# Designing an antibody against a Hymenobacter CBM-cenC protein

The target is a CBM-cenC domain-containing protein from Hymenobacter, possibly just one domain of it. Its binding site spans several strands, the surrounding loops and a short piece of helix.

Target sequence: MSFFQSARWRQLGRAAAGALLLGACTDRQPELPPLSAGQQPVLSTSFEGLAGWTAADRLASVTQEHARTGRYALKAGRDLEYSLGYSGRLGDLLPQGALRLRLTAWAFTERPTDALLILQVVRPDQNDHSVVYEKLELGRIVTRSGQWTPVSASVELPAEATPDSQLRLYLWYPNALNFIYLDDVALYREDNY

Starting antibody Fv: VH: EVQLQESGPGLVQPSQSLSITCTVSGFSLSEYSIHWVRQSPGKGLEWLGVILYFGFKLYNAAFISRLSISKDNSKSQVFFKMNSLQTNDTAIYFCVRLYTSRSPRSYWGQGTLVTVSA VL: DVLMTQTPLSLPVSLGDQASISCRSSQTLETVLGTNRLEWYLQKPGQSPKLLIYKASNRASGVPDRFSGSGSGTDFTLKISRVEAADLGVYYCFQTYDFPFTFGGGTKLEIK

Predicted complex (target, then binder):
């Protein structure tokens, strides 16, 4: 069974899903789902600061070449197959727990892409066993080059995702000939599932 | 010149732990991920897991309960540990730098034979 | 897990013959943009596997042009146009599309 093509990656933009599935040449972009009033992210960055984003000397993946907000964004691509990765303890991010998370971000590319956005949750007490390994195929969503496109996915947290688990988030762009850029990353608790 | 070399114990008794060190040269572990593969008569080539260049790990689920991979970038060493060995764990163990978008090459260590015998 | 099935398991040949090895995967190895995440390796006796083909059809550096890879999606073929003694050994296909990465069972190329 392949985690990488899991049906559990759910794109929340109805227009984007329809356009991508049909392969239609359309200008319509996906939209981020509306947030509940007063909803706060458990993780948010525009890459102007790197708290929780580690790989100490990986500044090449933090770039000013393209940014949606502020001066910086995260990139992956040629000669940089994996970006700088976020790692954080789940109990610190979700002190009250959660059964489901919503990942939102904005992605930019100059050409069509096979780049992936990866979310993992690992158990350090089980030798970093991935109890969640989800990949979002950005090329199915980002259909217009040269524009920032919103992306989102819903991720279920199984009971094995304990408070001591580590949540990890990063770009993976295998066999890249160009670059993918990511900005304005946020992670939200979903109360209804 | 890119090289990888495994150093392991050779003979291990059942239920004991296996430790193998992969020493690399010609490249930085902060830039390249290292994969582990073994080869046995019963199962051929098996991919065991990876330590990504930024330190994250992915393990083959069949080995998750007993496999640990770590590294020391400053020493150019990757450490492979597997617990609770049984006789069907007898294999040649390789550390591997797989093909990347930067270079259409893969680099394998010479392999180290580990025999698990009572 | 992606199951990789190679046929045949053993391929006896005479030197100078054409050889053809099949590899099938239990799911597509083709990315959104049409890249096939499949590699071919040759392992000679007493040696580590050596990369022959990446992305299903690209020859690795230093690999002779008598080796060619083809196929897409779930069906892949390695061909050797004129087998030489240096080509004898075990051939493996290898997918890098989904974790865990998986190998085919191998095809032994040997003299009749």
């Amino acid at each position: 069974m392949s985690f990488f093509q899991s049906a559990r990656w759910r794109q929340l933009g109805r227009a984007a899903a329809g356009a991508l599935l049909l392969g239609a040449c359309t200008d319509r972009q996906p939209e981020l789902p509306p947030l509940s009033a007063g909803q706060q992210p458990v993780l948010s960055t525009s890459f102007e600061g790197l708290a929780g984003w580690t790989a100490a000397d990986r500044l090449a993946s933090v770039t000013q070449e393209h940014a949606r907000t502020g001066r910086y964004a995260l990139k992956a691509g040629r000669d940089l197959e994996y970006s700088l990765g976020y790692s954080g303890r789940l109990g610190d991010l979700l002190p009250q727990g959660a059964l489901r998370l919503r990942l939102t971000a904005w992605a930019f590319t100059e050409r069509p892409t096979d780049a992936l956005l990866i979310l993992q949750v690992v158990r350090p007490d089980q030798n970093d066993h991935s109890v969640v390994y989800e990949k979002l195929e950005l090329g199915r969503i980002v259909t217009r080059s040269g524009q920032w496109t919103p992306v989102s996915a819903s991720v279920e947290l199984p009971a094995e995702a304990t408070p001591d688990s580590q949540l990890r988030l990063y770009l993976w762009y295998p066999n890249a000939l160009n670059f993918i850029y990511l900005d304005d990353v946020a992670l939200y608790r979903e109360d209804n599932y | 010149e890119v090289q990888l070399q495994e150093s392991g114990p050779g003979l291990v008794q059942p239920s004991q732990s296996l430790s193998i060190t992969c020493t690399v040269s010609g490249f930085s572990l902060s830039e390249y991920s290292i994969h582990w593969v073994r080869q046995s008569p019963g199962k051929g080539l098996e991919w065991l897991g990876v330590i990504l260049y930024f330190g994250f790990k992915l393990y083959n689920a069949a080995f998750i309960s007993r496999l640990s991979i770590s590294k020391d970038n400053s020493k150019s060493q990757v450490f492979f540990k597997m617990n609770s060995l049984q006789t069907n764990d007898t294999a040649i163990y390789f550390c591997v730098r797989l093909y990347t978008s930067r270079s259409p090459r893969s680099y394998w260590g010479q392999g180290t034979l580990v025999t698990v015998s009572a | 897990d992606v199951l990789m099935t190679q046929t045949p398991l053993s391929l006896p040949v005479s030197l100078g013959d054409q050889a053809s090895i099949s590899c099938r995967s239990s799911q597509t190895l083709e990315t959104v943009l049409g890249t096939n995440r499949l590699e071919w390796y040759l392992q000679k006796p007493g040696q580590s596997p050596k990369l022959l083909i990446y992305k299903a059809s690209n020859r690795a550096s230093g690999v002779p042009d008598r080796f060619s890879g083809s196929g897409s999606g779930t069906d892949f073929t390695l061909k050797i146009s004129r087998v030489e003694a240096a080509d004898l050994g075990v051939y493996y296909c290898f997918q890098t599309y989904d974790f865990p990465f998986t190998f085919g069972g191998g095809t032994k190329l040997e003299i009749k």

Every structure and outcome here is computed, and no binding has been measured. Heavy-chain residues carry H:, light-chain residues carry L:, and target residues have no prefix. Numbering is sequential along each chain. Each mutant is built from, and compared with, the working design, the best one so far.

## CDR-H2 and the surface near Tyr82

In what direction, if any, would H:Tyr53 to Met move predicted binding? The tyrosine lies against Arg58 and Tyr82 and hydrogen bonds to the Tyr82 backbone.

Upward, and this mutant becomes the working design. Methionine keeps both neighbours without the hydrogen bond, while H:Lys57 gains a backbone bond to Gln120. A flexible nonpolar chain may let the loop settle better.

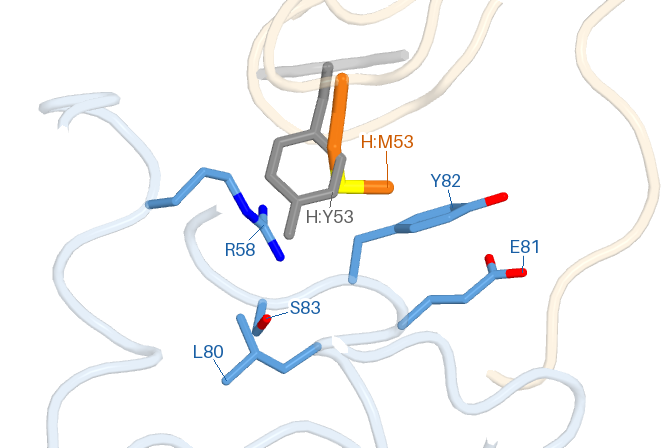
H:Tyr53 to Met near Arg58 and Tyr82, with the old side chain gray, the new one orange and target residues blue. Each close-up shows one of several predicted models, with close polar atoms joined by dashes; the discussion ignores those that don't recur across predictions.

Does the H:Phe56 to Pro mutant outperform the working design in predicted binding? The ring rests on Gly85, Ser87, Arg168 and Tyr170.

No, it falls far short, and no reliable complex emerges. Proline removes the broad aromatic face and constrains the backbone, either of which could unseat the loop.

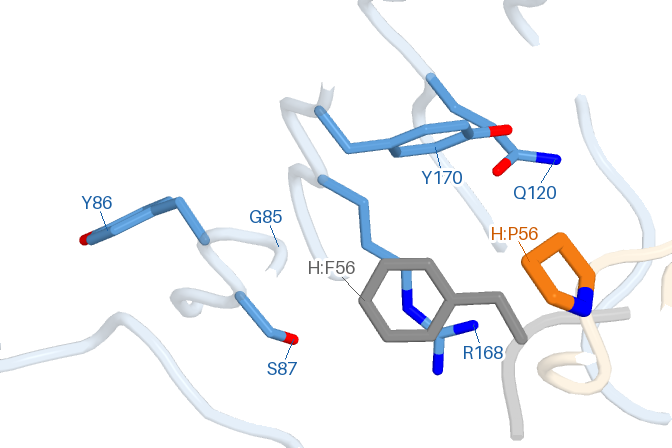
H:Phe56 to Pro near Gly85, Ser87, Arg168 and Tyr170.

## The loops around Asn175 and Asp114

What's the verdict on L:Arg37 to Tyr? This CDR-L1 arginine touches Pro174 and hydrogen bonds to Asn175.

Unfavourable, with much weaker predicted binding. Tyrosine still bonds to Asn175 but leaves Pro174, and H:Leu52 loses Tyr82 and Tyr170. The rigid ring may shift how the whole antibody sits.

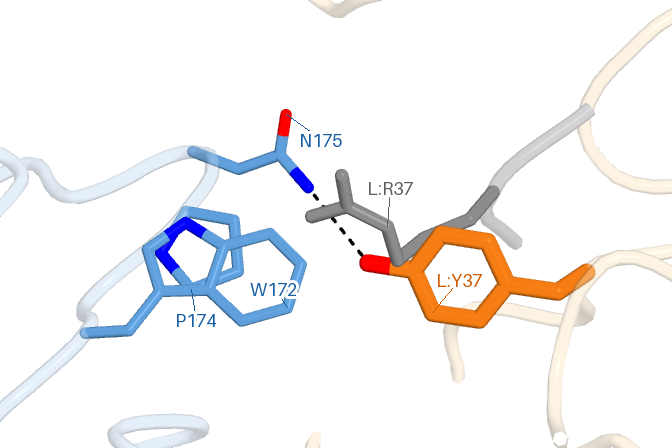
L:Arg37 to Tyr beside Trp172, Pro174 and Asn175.

Which way would predicted binding move with H:Phe56 to Leu, H:Ser101 to Asn, L:Leu33 to Lys and L:Arg37 to Met together? H:Phe56 and L:Arg37 sit as described, H:Ser101 touches Asn175, and L:Leu33 lies along Pro112, Thr113 and Asp114.

Sharply downward, with no dependable binding arrangement. Positions H:56 and L:37 have already proved sensitive, but the blame cannot be assigned to any one mutation.

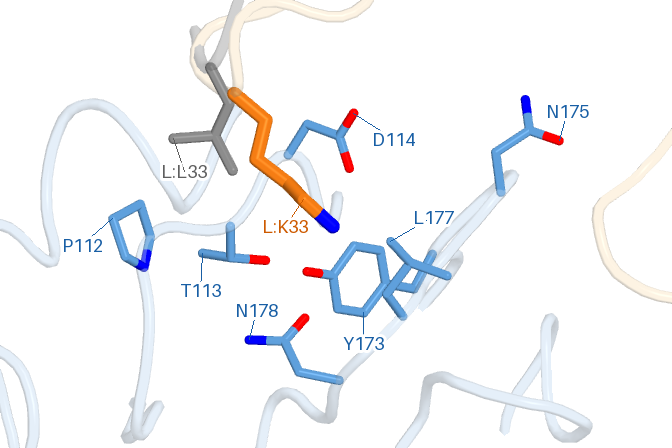
L:Leu33 to Lys near Pro112, Thr113 and Asp114.

Does a mutant combining H:Met53 to Leu, H:Tyr99 to Arg, H:Ser101 to Asn and L:Leu33 to Thr outperform the working design? H:Met53 meets Arg58 and Tyr82, H:Tyr99 and H:Ser101 meet Asn175, and L:Leu33 follows Pro112 to Asp114.

Yes, it is predicted to bind better, and all four mutations carry forward. H:Leu53 keeps its neighbours, and H:Arg99 keeps a hydrogen bond to Asn175. H:Asn101 bonds to the backbone of Arg78, Asn175 and Ala176, while L:Thr33 adds a side-chain bond to Asp114. Polar groups plausibly suit these loops, though the gain belongs to the set.

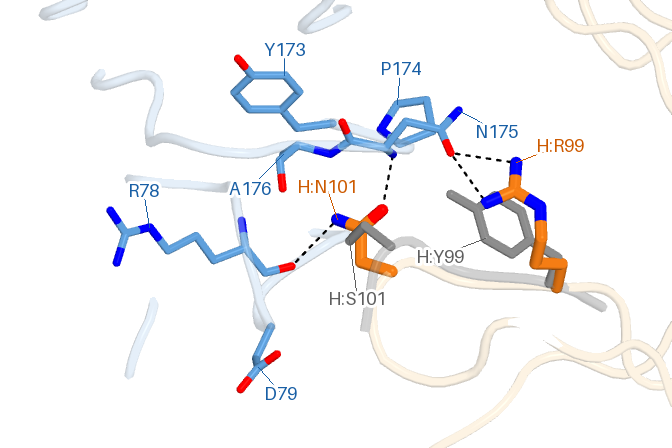
H:Ser101 to Asn and H:Tyr99 to Arg near Arg78, Pro174, Asn175 and Ala176.

## The light-chain loops and CDR-H2

What's the verdict on L:Tyr97 to Arg? This CDR-L3 tyrosine hydrogen bonds to Glu137 and, through its backbone, to Lys135.

Unfavourable: predicted binding weakens. Arginine forms a salt bridge with Glu137 but brings positive charge close to Lys135, which may offset the attraction. The backbone bond to Lys135 is lost, as is the bond from H:Asn101 to Arg78.

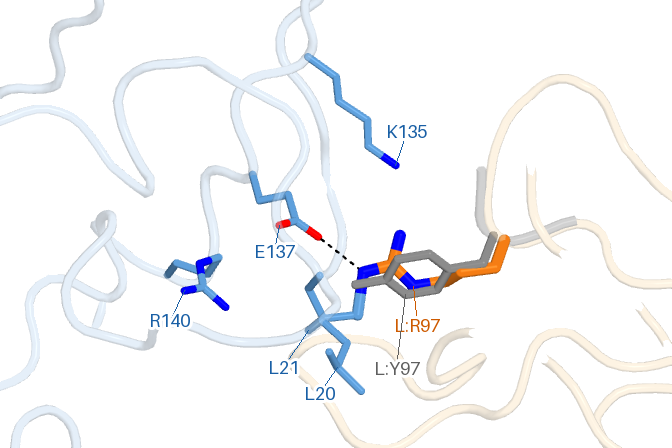
L:Tyr97 to Arg near Lys135, Glu137 and Arg140.

In what direction, if any, would L:Thr35 to Ile move predicted binding? The threonine only grazes Asp114.

It stays about level, so threonine remains. Isoleucine merely brushes Asp114 and Asn175, probably too lightly to matter.

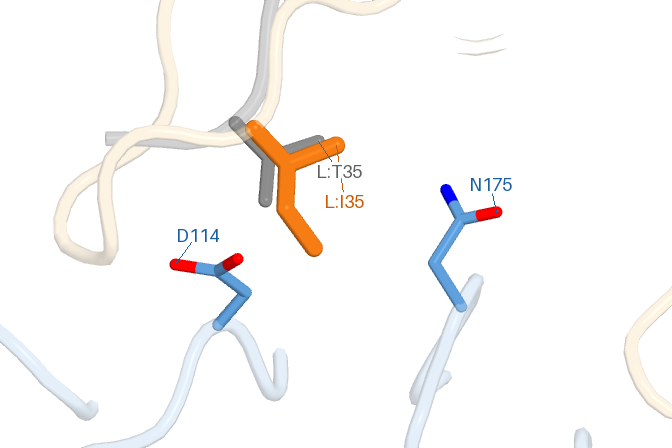
L:Thr35 to Ile near Asp114 and Asn175.

Does a mutant with H:Ser33 to Ala, H:Tyr59 to Ser, L:Thr35 to Ser and L:Asp98 to Glu outperform the working design? H:Ser33 skims Tyr82, L:Thr35 skims Asp114, and L:Asp98 pairs with Lys135. H:Tyr59 bonds to the Asn127 backbone and leans on Asp128 and His129.

No, it is predicted to underperform. L:Glu98 forms salt bridges with Arg8 and Lys135, and L:Ser35 stays peripheral, but H:Ala33 and H:Ser59 make no lasting contact. H:Leu67 also loses its backbone bonds to Asn127 and His129. A looser hold on that loop is a plausible cause, though not an isolated one.

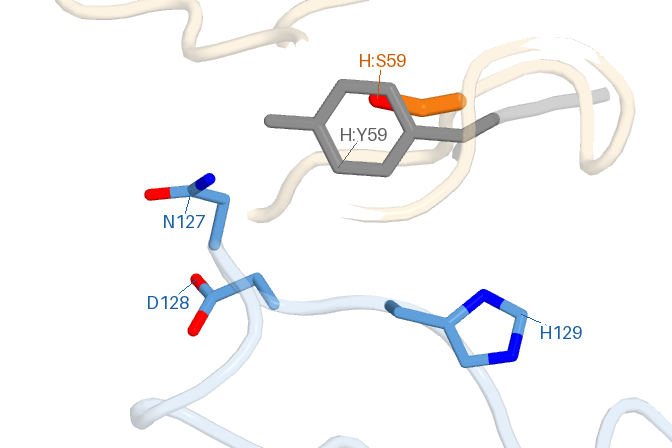
H:Tyr59 to Ser beside Asn127, Asp128 and His129.

What's the verdict on combining H:Phe56 to Trp, H:Lys57 to Thr, H:Arg102 to Tyr and L:Val32 to Leu? H:Phe56 covers Ser87, Arg168 and Tyr170, while H:Lys57 has a salt bridge with Asp128 and a backbone bond to Gln120. H:Arg102 touches Asp79, and L:Val32 bonds to Asp114 and meets Gly139 and Arg140.

Strongly unfavourable for predicted binding. H:Trp56 spreads onto Gly85 and Tyr86, L:Leu32 reaches Glu137, and H:Tyr102 stays on Asp79. However, H:Thr57 loses both the salt bridge and the backbone bond, and H:Asn101 lets go of Arg78 and Ala176. Added bulk apparently fails to replace these polar links.

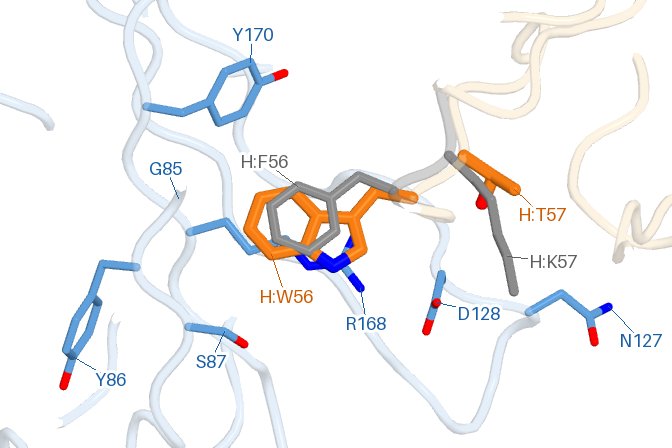
H:Phe56 to Trp and H:Lys57 to Thr near Ser87, Asp128, Arg168 and Tyr170.

## CDR-H3 and CDR-L3

Which way would H:Thr100 to Ser move predicted binding? This CDR-H3 threonine makes only glancing contact with Glu81.

Upward, and serine joins the working design. It too only grazes Glu81. H:Ile64 gains contact with His129, while H:Asn101 loses some contact with Asn175 and its bond to Ala176. These shifts do not clearly explain the improvement.

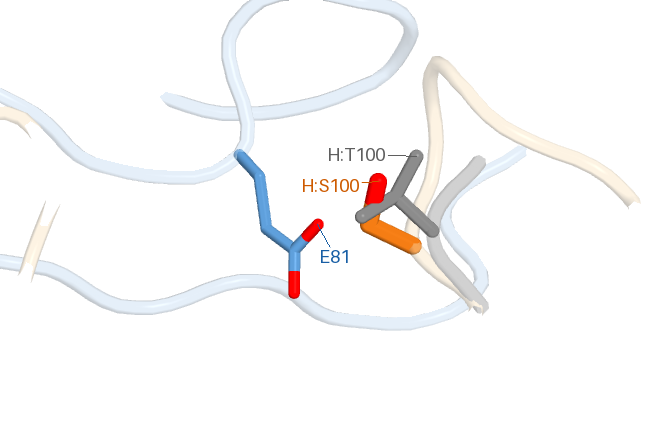
H:Thr100 to Ser near Glu81.

Does the L:Phe99 to His mutant outperform the working design? The phenylalanine rests against Tyr133 and Trp172.

No, they are predicted to perform alike, and phenylalanine stays. Histidine keeps only Trp172, suggesting that part of this aromatic contact is dispensable.

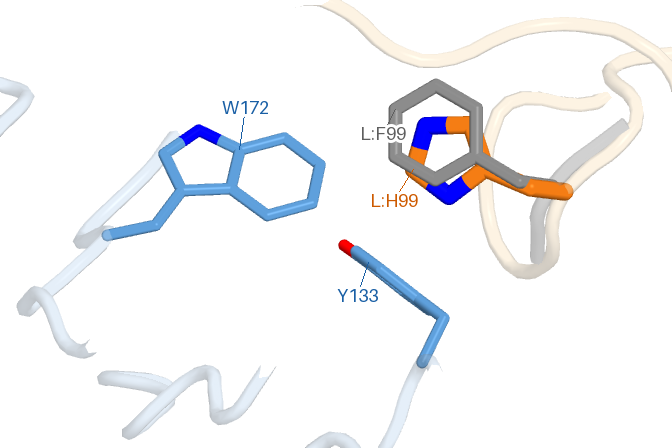
L:Phe99 to His beside Tyr133 and Trp172.

What's the verdict on L:Phe99 to Val, which replaces the same ring against Tyr133 and Trp172?

Neutral. Predicted binding hardly changes, and the mutation is not kept. Valine retains only Tyr133, so either partner seems sufficient and a ring seems optional.

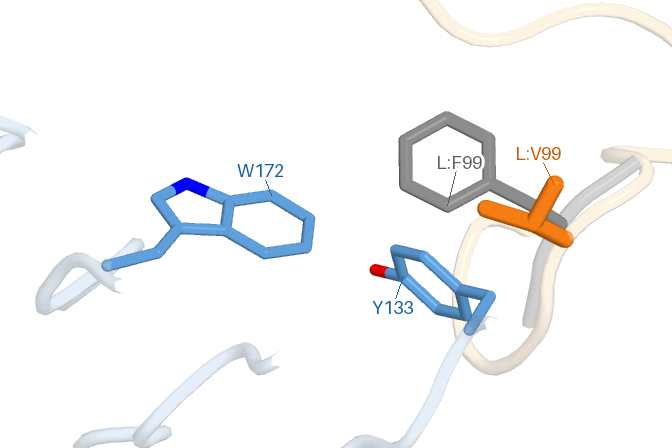
L:Phe99 to Val beside Tyr133 and Trp172.

In what direction, if any, would H:Asn101 to Ser move predicted binding? The asparagine now bonds to the backbone of Arg78, Tyr173 and Asn175, touches Pro174, and bonds to Glu81 through its own backbone.

Downward. Serine merely touches Asn175 and is probably too short to bridge the target's loops. This reversal isolates a contribution from asparagine, whose amide can both donate and accept hydrogen bonds.

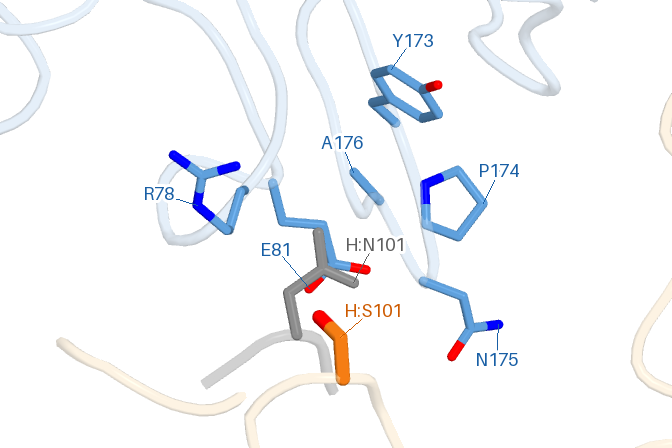
H:Asn101 to Ser near Arg78, Glu81, Tyr173 and Asn175.

## Across the heavy- and light-chain loops

Does a mutant with H:Ser30 to Lys, H:Leu52 to Ile, H:Tyr59 to Thr and H:Asn101 to Val outperform the working design? H:Ser30 brushes Asp57, H:Leu52 lies on Tyr82 and Tyr170, H:Tyr59 holds Asn127 to His129, and H:Asn101 bridges the Arg78 and Asn175 loops.

No, its predicted binding is far weaker. H:Lys30 touches Asp57 and H:Ile52 keeps both tyrosines, but H:Thr59 loses steady contact. H:Val101 meets Asn175, Ala176 and Leu177 without hydrogen bonding. The lost bonds at H:59 and H:101 are likely causes, though their shares cannot be separated.

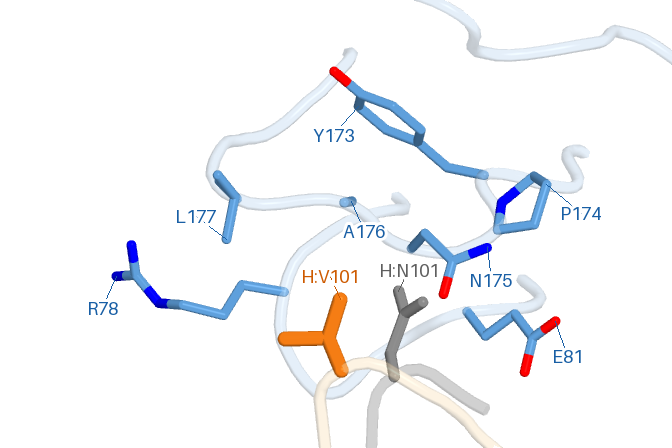
H:Asn101 to Val near Arg78, Asn175, Ala176 and Leu177.

What's the verdict on L:Tyr97 to Arg now that H:Ser100 is present? The tyrosine still bonds to Lys135 and Glu137.

Neutral, with predicted binding about unchanged, so tyrosine stays. Arginine again pairs with Glu137 while close to the like-charged Lys135, but this time the backbone bond survives. In neither setting does the salt bridge bring a net gain.

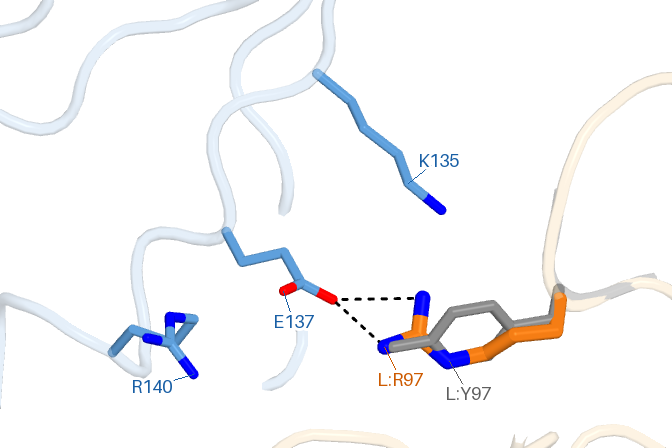
L:Tyr97 to Arg near Lys135, Glu137 and Arg140.

Which way would H:Phe56 to His move predicted binding? The ring lies over Gly85, Ser87, Arg168 and Tyr170.

Steeply downward, and the complex cannot be placed with confidence. Histidine is aromatic but smaller and more polar, so a ring alone seems insufficient.

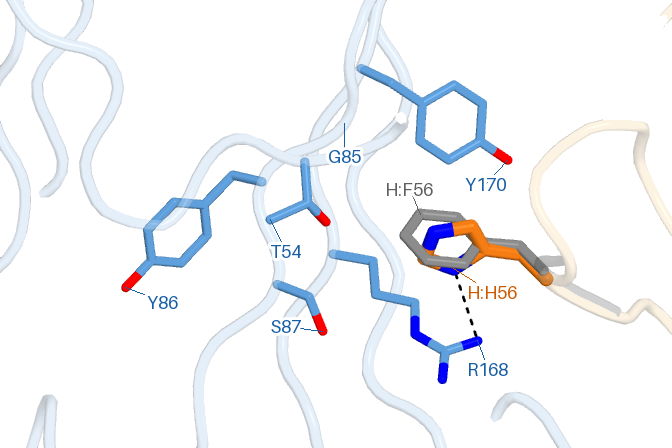
H:Phe56 to His near Gly85, Ser87, Arg168 and Tyr170.

## What the target wants from a binder

The best design carries H:Tyr53 to Leu, H:Tyr99 to Arg, H:Thr100 to Ser, H:Ser101 to Asn and L:Leu33 to Thr. It is predicted to bind far better than the start, with a confidently modelled interface.

Final antibody Fv: VH: EVQLQESGPGLVQPSQSLSITCTVSGFSLSEYSIHWVRQSPGKGLEWLGVILLFGFKLYNAAFISRLSISKDNSKSQVFFKMNSLQTNDTAIYFCVRLRSNRSPRSYWGQGTLVTVSA VL: DVLMTQTPLSLPVSLGDQASISCRSSQTLETVTGTNRLEWYLQKPGQSPKLLIYKASNRASGVPDRFSGSGSGTDFTLKISRVEAADLGVYYCFQTYDFPFTFGGGTKLEIK

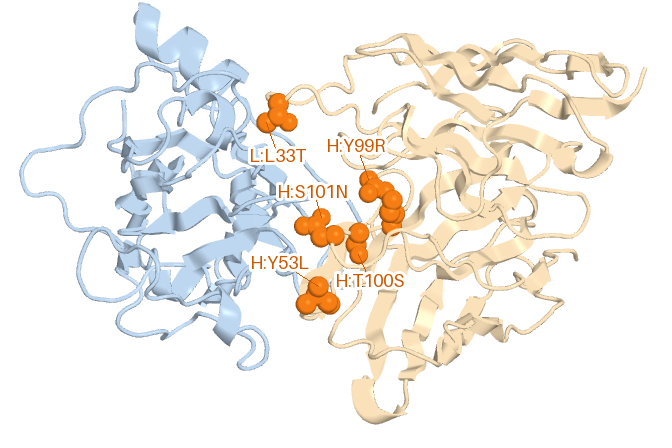
The final complex, with the target pale blue, the antibody pale orange and side chains that differ from the start as orange spheres.

The predictions favour a nonpolar CDR-H2 surface against Tyr82 and Tyr170, supplied by H:Leu52, H:Phe54 and H:Phe56, with Met or Leu at H:53 against Arg58. Every mutant that replaces H:Phe56 fares far worse, although only Pro and His are tested alone.

Around this patch, they favour well-placed polar groups: an amide at H:101 to reach the target's backbone, Ser over Thr at H:100, and Arg over Tyr at L:37 beside Pro174. Combined mutants also support, less directly, H:Lys57 and H:Tyr59 along Asn127 to His129, and L:Thr33 at Asp114.

L:35 and L:99 appear tolerant of the substitutions tried. The predictions argue against shortening H:59 or H:101, giving up the charge at H:57, or placing a positive charge at L:97, where Lys135 lies as a neighbour to Glu137.